# A nanobody against a Chloroflexota phosphatase domain

The nanobody described here covered a surface of loops and adjoining helix on a tyrosine specific protein phosphatases domain-containing protein from Chloroflexota. The patch mixed proline, methionine and aromatic side chains with a few polar groups. All structures and binding effects below were predicted by computation, and none was measured.

Target sequence: MEHVYWVWNDLLAGRSGPTRAPWNAQTLYAGGIRAVVSLAQEVNVEDLTAYGILHYRGEFPPLSLFSEGMRKAFIYMALPVWRFIDTQVTAGKPTLVHCFAGQDRTGVILSGYLVTYQGLDPEKAIAQVRAVNPLVMREEGYEATVHLLSPNKLPDPRTLL

Starting nanobody: QVQLQESGGGLVQAGGSLRLSCAASGSIVIMYFAGWYRQAPGKLRELVAAIDDSGETFYADSVKGRFTISRDNAKNTVYLQMNSLKAEDTAVYYCNAFIEYRDEAGFYWGQGTQVTVSS

A model of the two together, with the target as the first chain:
């Protein structure tokens, strides 16, 4: 499978979106993908459920994470995404996460999952994702967003904002 | 329920100005931030300017010095003053806001307003 980078076992991967680098949904399924998280609201993605792939649409606009408030808003929207990812991963279903380029929004979601559900500290989680894709989270504020998270702890949505 | 209504778009000569408005309706708790996005035909929707609830702003490089975002919290309204308009600014402009309504927060979009800059 082209452009797929695995960040955790055979269960969690990132990729650029299909507008930037077209995919074949049957090839994804044949390659073991059973769930896809589409983060980028601005990217048109075909309905993958017709191919036997669970499809979560995260609806993140192209954001600048220029302020702590924006970074907390990102985390708020990420909470159900991380829950979906953990449900698939613990059921042994390989899960692919993407945005437009597979770098910034994807990088935070992958790193944040490793922190909140797999217990890595933020720096180690970022390093693990960057070991397989060194381009993740280069835009301002994205790496800083991961540093707002604590190992094995989800922020409380009632007090986060 | 929350709705965003854009206004102020239209046809304008290069070098001219327009002011876009985006008003949030409904009994919202707070608008944490809002922004203006634009999409030209065949292109991806891009962030143009954003403002958070403390007044901190962001501008895309292509509009810095020409566009100004502001907000009126009493009216739950966000404005985009667009000066020195160029043909490349031609696009549908969308308001987006991150709004808390009842016990949940999320993104809300307007329907878009067309801006056309002629030479």
């Amino acid at each position: 499978m082209e452009h797929v980078y695995w960040v955790w076992n055979d269960l969690l991967a990132g990729r650029s979106g299909p507008t930037r680098a077209p995919w074949n949904a049957q090839t994804l399924y044949a390659g073991g993908i059973r769930a896809v998280v589409s983060l980028a609201q601005e990217v048109n993605v075909e309905d993958l459920t017709a191919y036997g792939i669970l499809h979560y649409r995260g609806e993140f606009p192209p954001l600048s994470l220029f302020s702590e408030g924006m970074r907390k808003a990102f985390i708020y929207m990420a909470l159900p995404v991380w829950r979906f990812i953990d449900t698939q991963v613990t059921a042994g279903k390989p899960t692919l996460v993407h945005c437009f380029a597979g770098q910034d929004r994807t990088g935070v979601i992958l790193s944040g999952y490793l922190v909140t559900y797999q217990g890595l500290d933020p720096e180690k989680a970022i390093a693990q994702v960057r070991a397989v894709n060194p381009l993740v989270m280069r835009e301002e504020g994205y790496e800083a967003t991961v540093h707002l998270l604590s190992p094995n702890k989800l922020p409380d949505p009632r007090t986060l904002l | 329920q929350v709705q965003l209504q854009e206004s102020g778009g239209g046809l304008v000569q290069a070098g001219g100005s327009l002011r876009l408005s985006c008003a949030a309706s409904g009994s919202i708790v707070i608008m944490y931030f809002a922004g203006w996005y634009r999409q030209a035909p065949g292109k991806l929707r891009e962030l143009v300017a954003a403002i958070d609830d403390s007044g901190e702003t962001f501008y895309a490089d292509s509009v810095k010095g020409r566009f100004t975002i502001s907000r009126d919290n009493a009216k739950n309204t966000v404005y985009l003053q667009m000066n020195s308009l160029k043909a490349e600014d031609t696009a549908v402009y969308y308001c987006n806001a991150f709004i808390e309504y009842r016990d949940e927060a999320g993104f809300y979009w307007g329907q878009g307003t067309q801006v056309t800059v002629s030479s």

Residues are numbered sequentially along each chain, without an antibody numbering scheme. Target residues are labelled as such, and all others belong to the binder. Each mutant was built on the running best, initially the starting nanobody.

## CDR2 and the target loop around F66

The first mutant combined F58T in CDR2 with E104L in CDR3. F58 had rested on target S64 and F66, while E104 grazed target Y76. The predicted verdict was an improved binder, and both mutations were carried forward. T58 touched only target F66, L104 stayed peripheral, and A50 eased away from target F66. These contacts did not explain the gain.

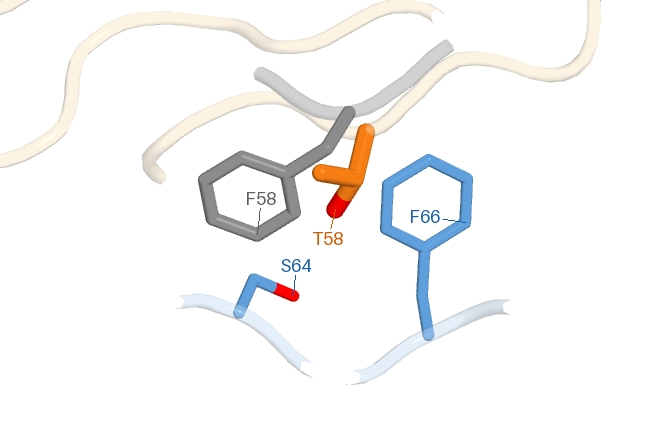
F58T beside target S64 and F66, with the old side chain gray, the new one orange and target residues blue. Here and below, any dashes link polar atoms that lie close in one sampled model; the description keeps to bonds found in a majority of the models.

## CDR1 and CDR3 along the target helix

The next mutant carried F33P, A50V, T58Y and G106P. F33, in CDR1, had lain against target M70 and A73, and T58 against target F66. A50 had brushed target F66 and M70, and G106 target M77. Predicted affinity worsened greatly, and no reliable binding arrangement emerged. Prolines restrict the backbone and may have distorted two loops, but no single mutation could be blamed.

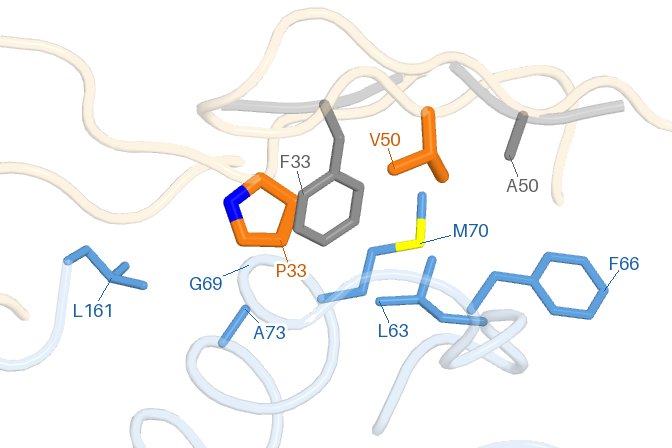
F33P and A50V near target F66, M70 and A73.

G106Y and F107L altered neighbours in CDR3, where G106 had skimmed target M77 and F107 had covered target P61, L63 and M77. Relative to the running best, the pair made a far poorer predicted binder. Y106 found no stable partner, and L107 lay against target E59 instead. Losing the ring from that nonpolar patch was a plausible cause.

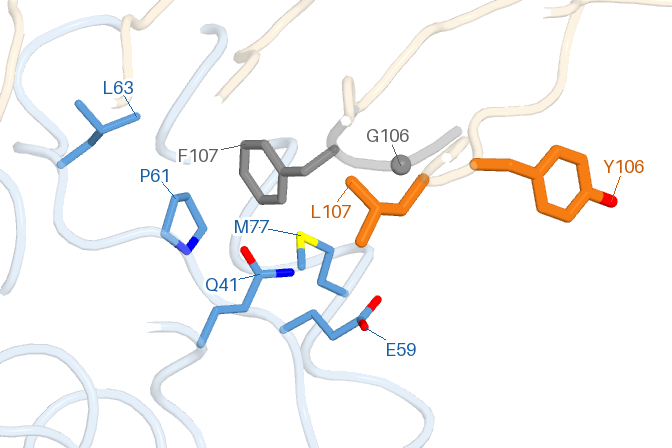
F107L and G106Y near target E59, P61, L63 and M77.

F33M, D52G, F98L and A105I spanned all three CDRs. F33 had touched target M70 and A73, and D52 had hydrogen-bonded to target S67. F98 had bridged target A73, Y76, M77 and L161, while A105 lay against target Y76 and bonded to it through its own backbone. The set was predicted to leave a much poorer binder.

The nanobody shifted, placing M33 on target P61, L63 and M70, and I105 on target A73 and Y76. L98 kept only target M77, G52 grazed target L63, and D53 took over the bond to target S67. Y37, L44 and T58 lost contacts, suggesting that the rearrangement cost packing elsewhere.

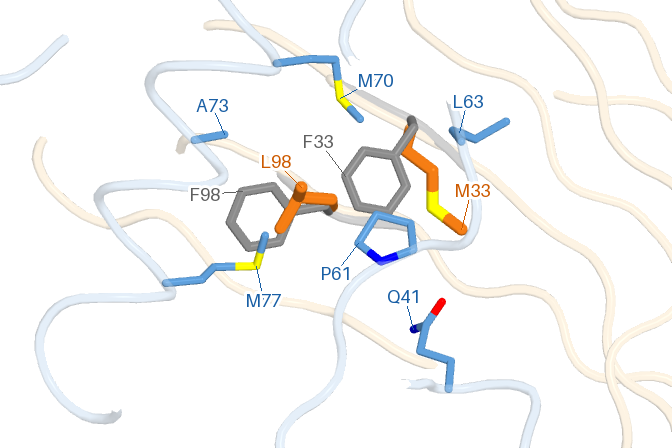
F33M and F98L near target P61, L63, M70 and M77, with the old binder laid onto the new pose.

F33W and A105V replaced the ring on target M70 and A73 and the alanine bonded to target Y76. With both, engagement was expected to be severely impaired. W33 kept only target M70, and V105 touched target Y76 and L161 without the hydrogen bond. A50 and N96 gained contacts, but F98 lost target Y76 and F107 lost target M77. The extra bulk may have loosened CDR3 from the helix.

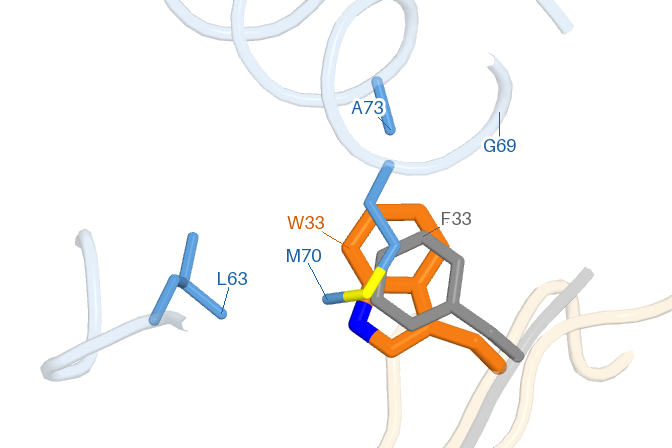
F33W beside target G69, M70 and A73.

## CDR3 over target P61

N96K and F107E put charges where N96 had brushed target P61 and F107 had covered target P61, L63 and M77. The computed verdict was a greatly impaired binder. No dependable complex was found, perhaps because burying charges against nonpolar side chains is costly.

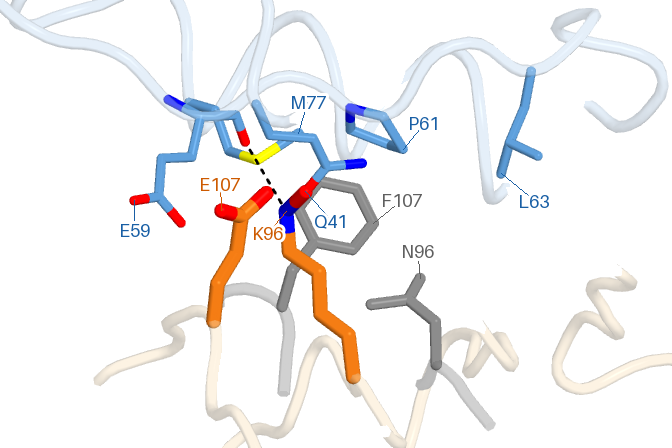
F107E and N96K near target E59, P61, L63 and M77.

T58V and F107A changed the threonine on target F66 and the same ring over target P61, L63 and M77. Modelled affinity fell sharply. V58 still met target F66, but A107 only grazed target E59 and M77, the binder shifted, and framework W109 lost target P61. Alanine was probably too small to fill the ring's place.

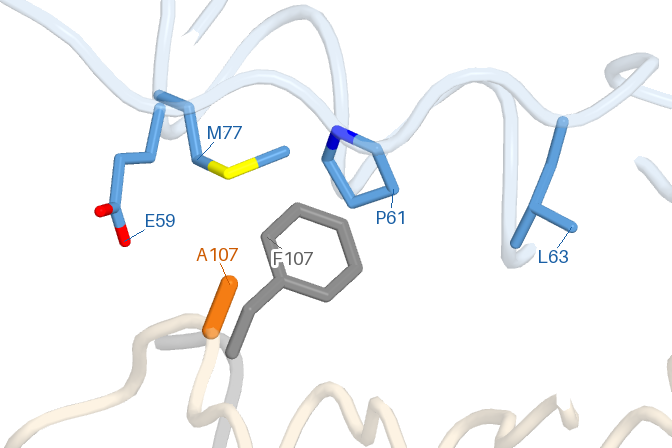
F107A near target E59, P61, L63 and M77.

## Position 33 and target M70

F33L and D52V replaced the ring on target M70 and A73 and the aspartate bonded to target S67. Relative to the running best, they made a far poorer binder in the prediction. The binder could not be placed with confidence. Valine's side chain cannot hydrogen-bond, which may have contributed.

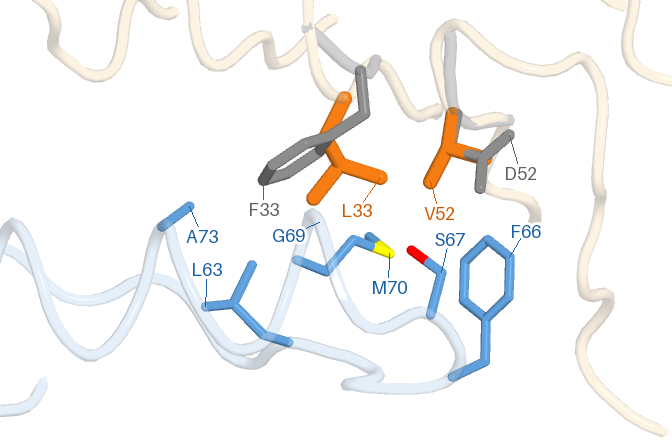
F33L and D52V near target S67, M70 and A73, with the mutant laid onto the earlier design's pose.

F33I came with A105D, at positions that had touched target M70 and A73, and target Y76, respectively. They were predicted to leave a much weaker binder. With no trustworthy arrangement to inspect, a poorly fitting branched side chain and an unwelcome charge both remained possible causes.

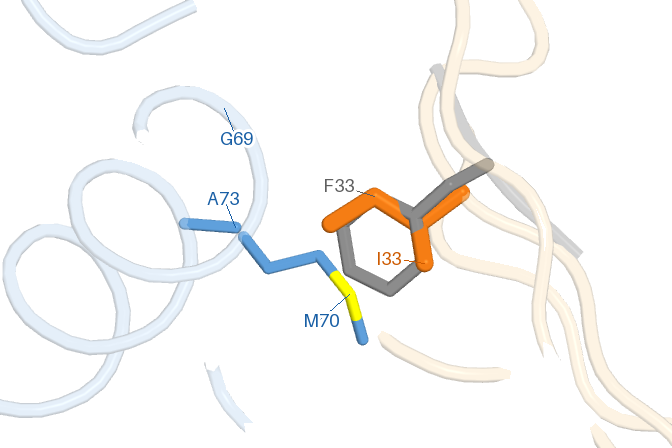
F33I beside target G69, M70 and A73.

F33N was paired with E56L in CDR2. F33 had rested on target M70 and A73, while E56 skimmed target F66 and S67. Engagement was expected to be enhanced, and this mutant became the running best. N33 kept target M70 and hydrogen-bonded to the backbone of target G69. L56 remained marginal, and N96 settled onto target P61. The amide's new bond, which none of the other side chains tried there had shown, was the likeliest reason, although F33N was never tested alone.

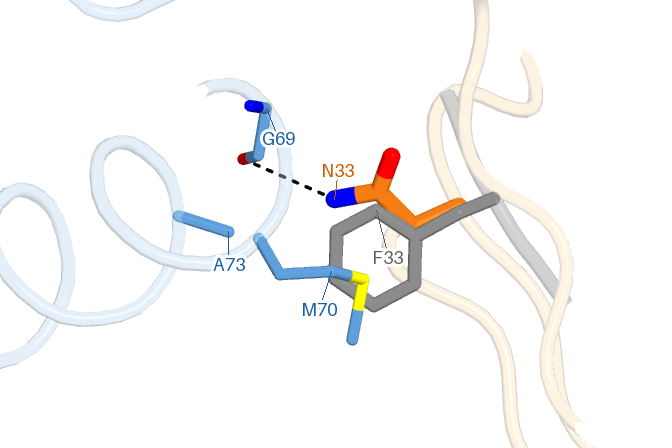
F33N beside target G69, M70 and A73.

## CDR2 and CDR3 along the target loop from E59 to S67

I51T and N96R changed a residue grazing target F66 and one resting on target P61. The predicted verdict was a severely impaired binder, with no convincing placement on the target. As with N96K, a long cationic side chain may have fitted badly, though both came with another mutation.

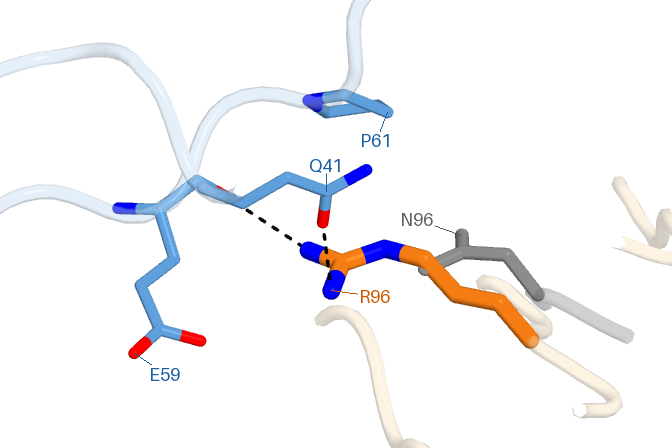
N96R near target Q41, E59 and P61.

V29I, S54K, T58D and F107W came together. V29 and S54 had no steady partners, T58 had touched target F66, and F107 had covered target P61, L63 and M77. Predicted affinity improved, and all four joined the running best.

I29 and K54 still made no steady contact. D58 kept target F66 and added a hydrogen bond to target S64, while W107 covered target P61 and M77. E100 and A105 gained target L161, whereas N96 lost its packing on target P61 and W109 its bond to target Q41. The carboxylate pairing with a hydroxyl, the broader ring, or both may have helped.

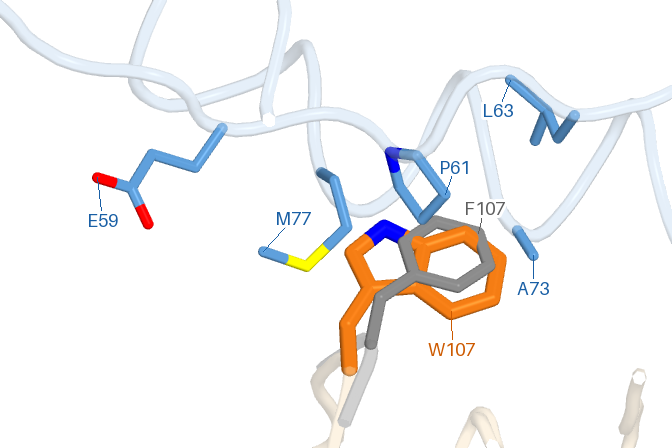
F107W near target P61, L63 and M77.

The following mutant carried I51W, D52Q, D58R and D103Q. D52 had bonded to target S67 and touched target M70, and D58 had bonded to target S64 and touched target F66. I51 and D103 had only brushed target F66 and Y76, respectively. Relative to the running best, this was a far poorer modelled binder.

The nanobody moved, with Q52 meeting target Y117 and Q118, and R58 forming a salt bridge with target D86. W51 and Q103 had no steady partners, and N33 lost its hold on the helix. Removing both serine-binding aspartates probably undermined the original site.

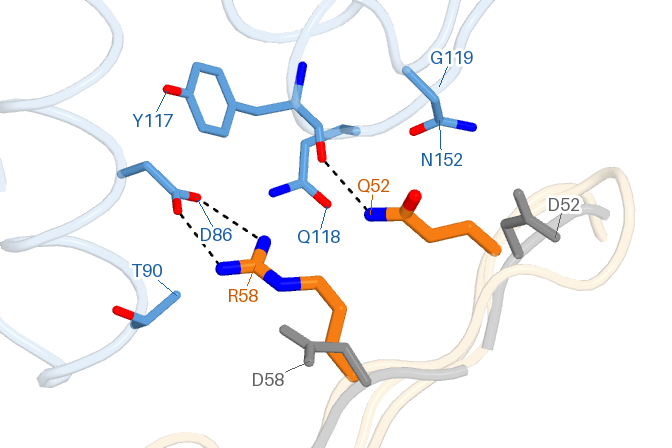
D52Q and D58R near target D86, Y117 and Q118, with the old binder laid onto the new pose.

## CDR2 and the loops around target L161

D58G and E100L removed the aspartate on target S64 and F66 and the CDR3 glutamate on target L161. They were predicted to leave a poorer binder. G58 merely grazed target F66, and L100 had no steady contact. Hydrogen bonds gained by Y37 and W109 apparently did not make up for these losses.

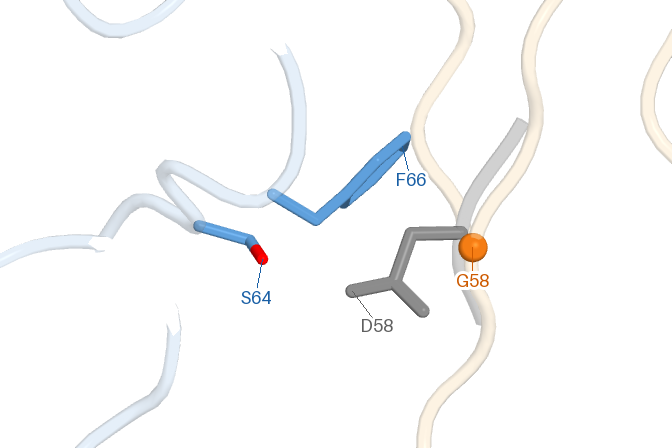
D58G beside target S64 and F66.

Y32F, A50I, D52N and A105V were then combined. Y32 had touched target L161, and A50 target F66. D52 had engaged target S67 and M70, and A105 target Y76 and L161. Engagement was expected to be greatly impaired, and no reliable complex emerged. Crowding at the two alanine positions would fit earlier mutants, but the cause remained unresolved.

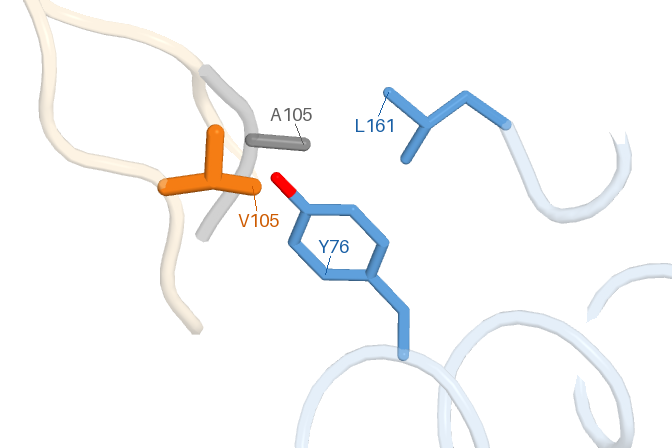
A105V beside target Y76 and L161.

F98I and W107Y changed the ring spanning target A73, Y76, M77 and L161 and the ring on target P61 and M77. The computed verdict was an impaired binder. I98 only skimmed target A73, whereas Y107 kept both partners and added target F60. This pointed to the loss of F98 as the likelier cause, without isolating it.

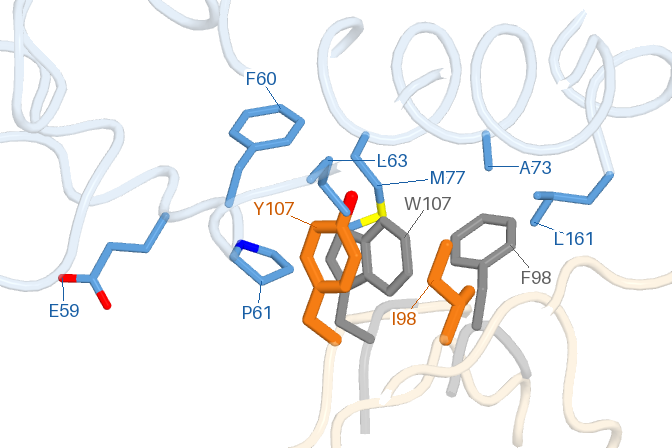
W107Y and F98I near target F60, P61, A73, M77 and L161.

## The whole interface

The best design overall carried V29I, F33N, S54K, E56L, F58D (by way of threonine), E104L and F107W. It was predicted to bind far better than the starting nanobody, with a confidently modelled interface.

Final sequence: QVQLQESGGGLVQAGGSLRLSCAASGSIIIMYNAGWYRQAPGKLRELVAAIDDKGLTDYADSVKGRFTISRDNAKNTVYLQMNSLKAEDTAVYYCNAFIEYRDLAGWYWGQGTQVTVSS

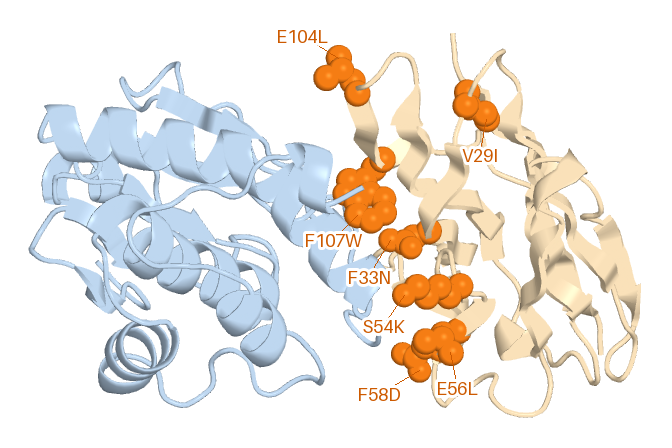
The final complex, with the target pale blue, the binder pale orange and side chains that differ from the start as orange spheres.

Because every mutant combined mutations, preferences at single positions remained inferences. The predictions favored aromatic cover in CDR3, with phenylalanine at 98 against the target helix and tryptophan or phenylalanine at 107 over target P61 and M77. Alongside these they favored short polar side chains: asparagine at 33 for the backbone of target G69, and aspartates at 52 and 58 for target S67 and S64. Alanine at 105 allowed a backbone bond to target Y76, while framework Y37, L44, R45, L47 and W109 supported the interface along the target loops.

The predictions disfavored combinations that removed the ring at 98 or 107, replaced D52, enlarged A50 or A105, placed lysine or arginine at 96, or put prolines at 33 and 106.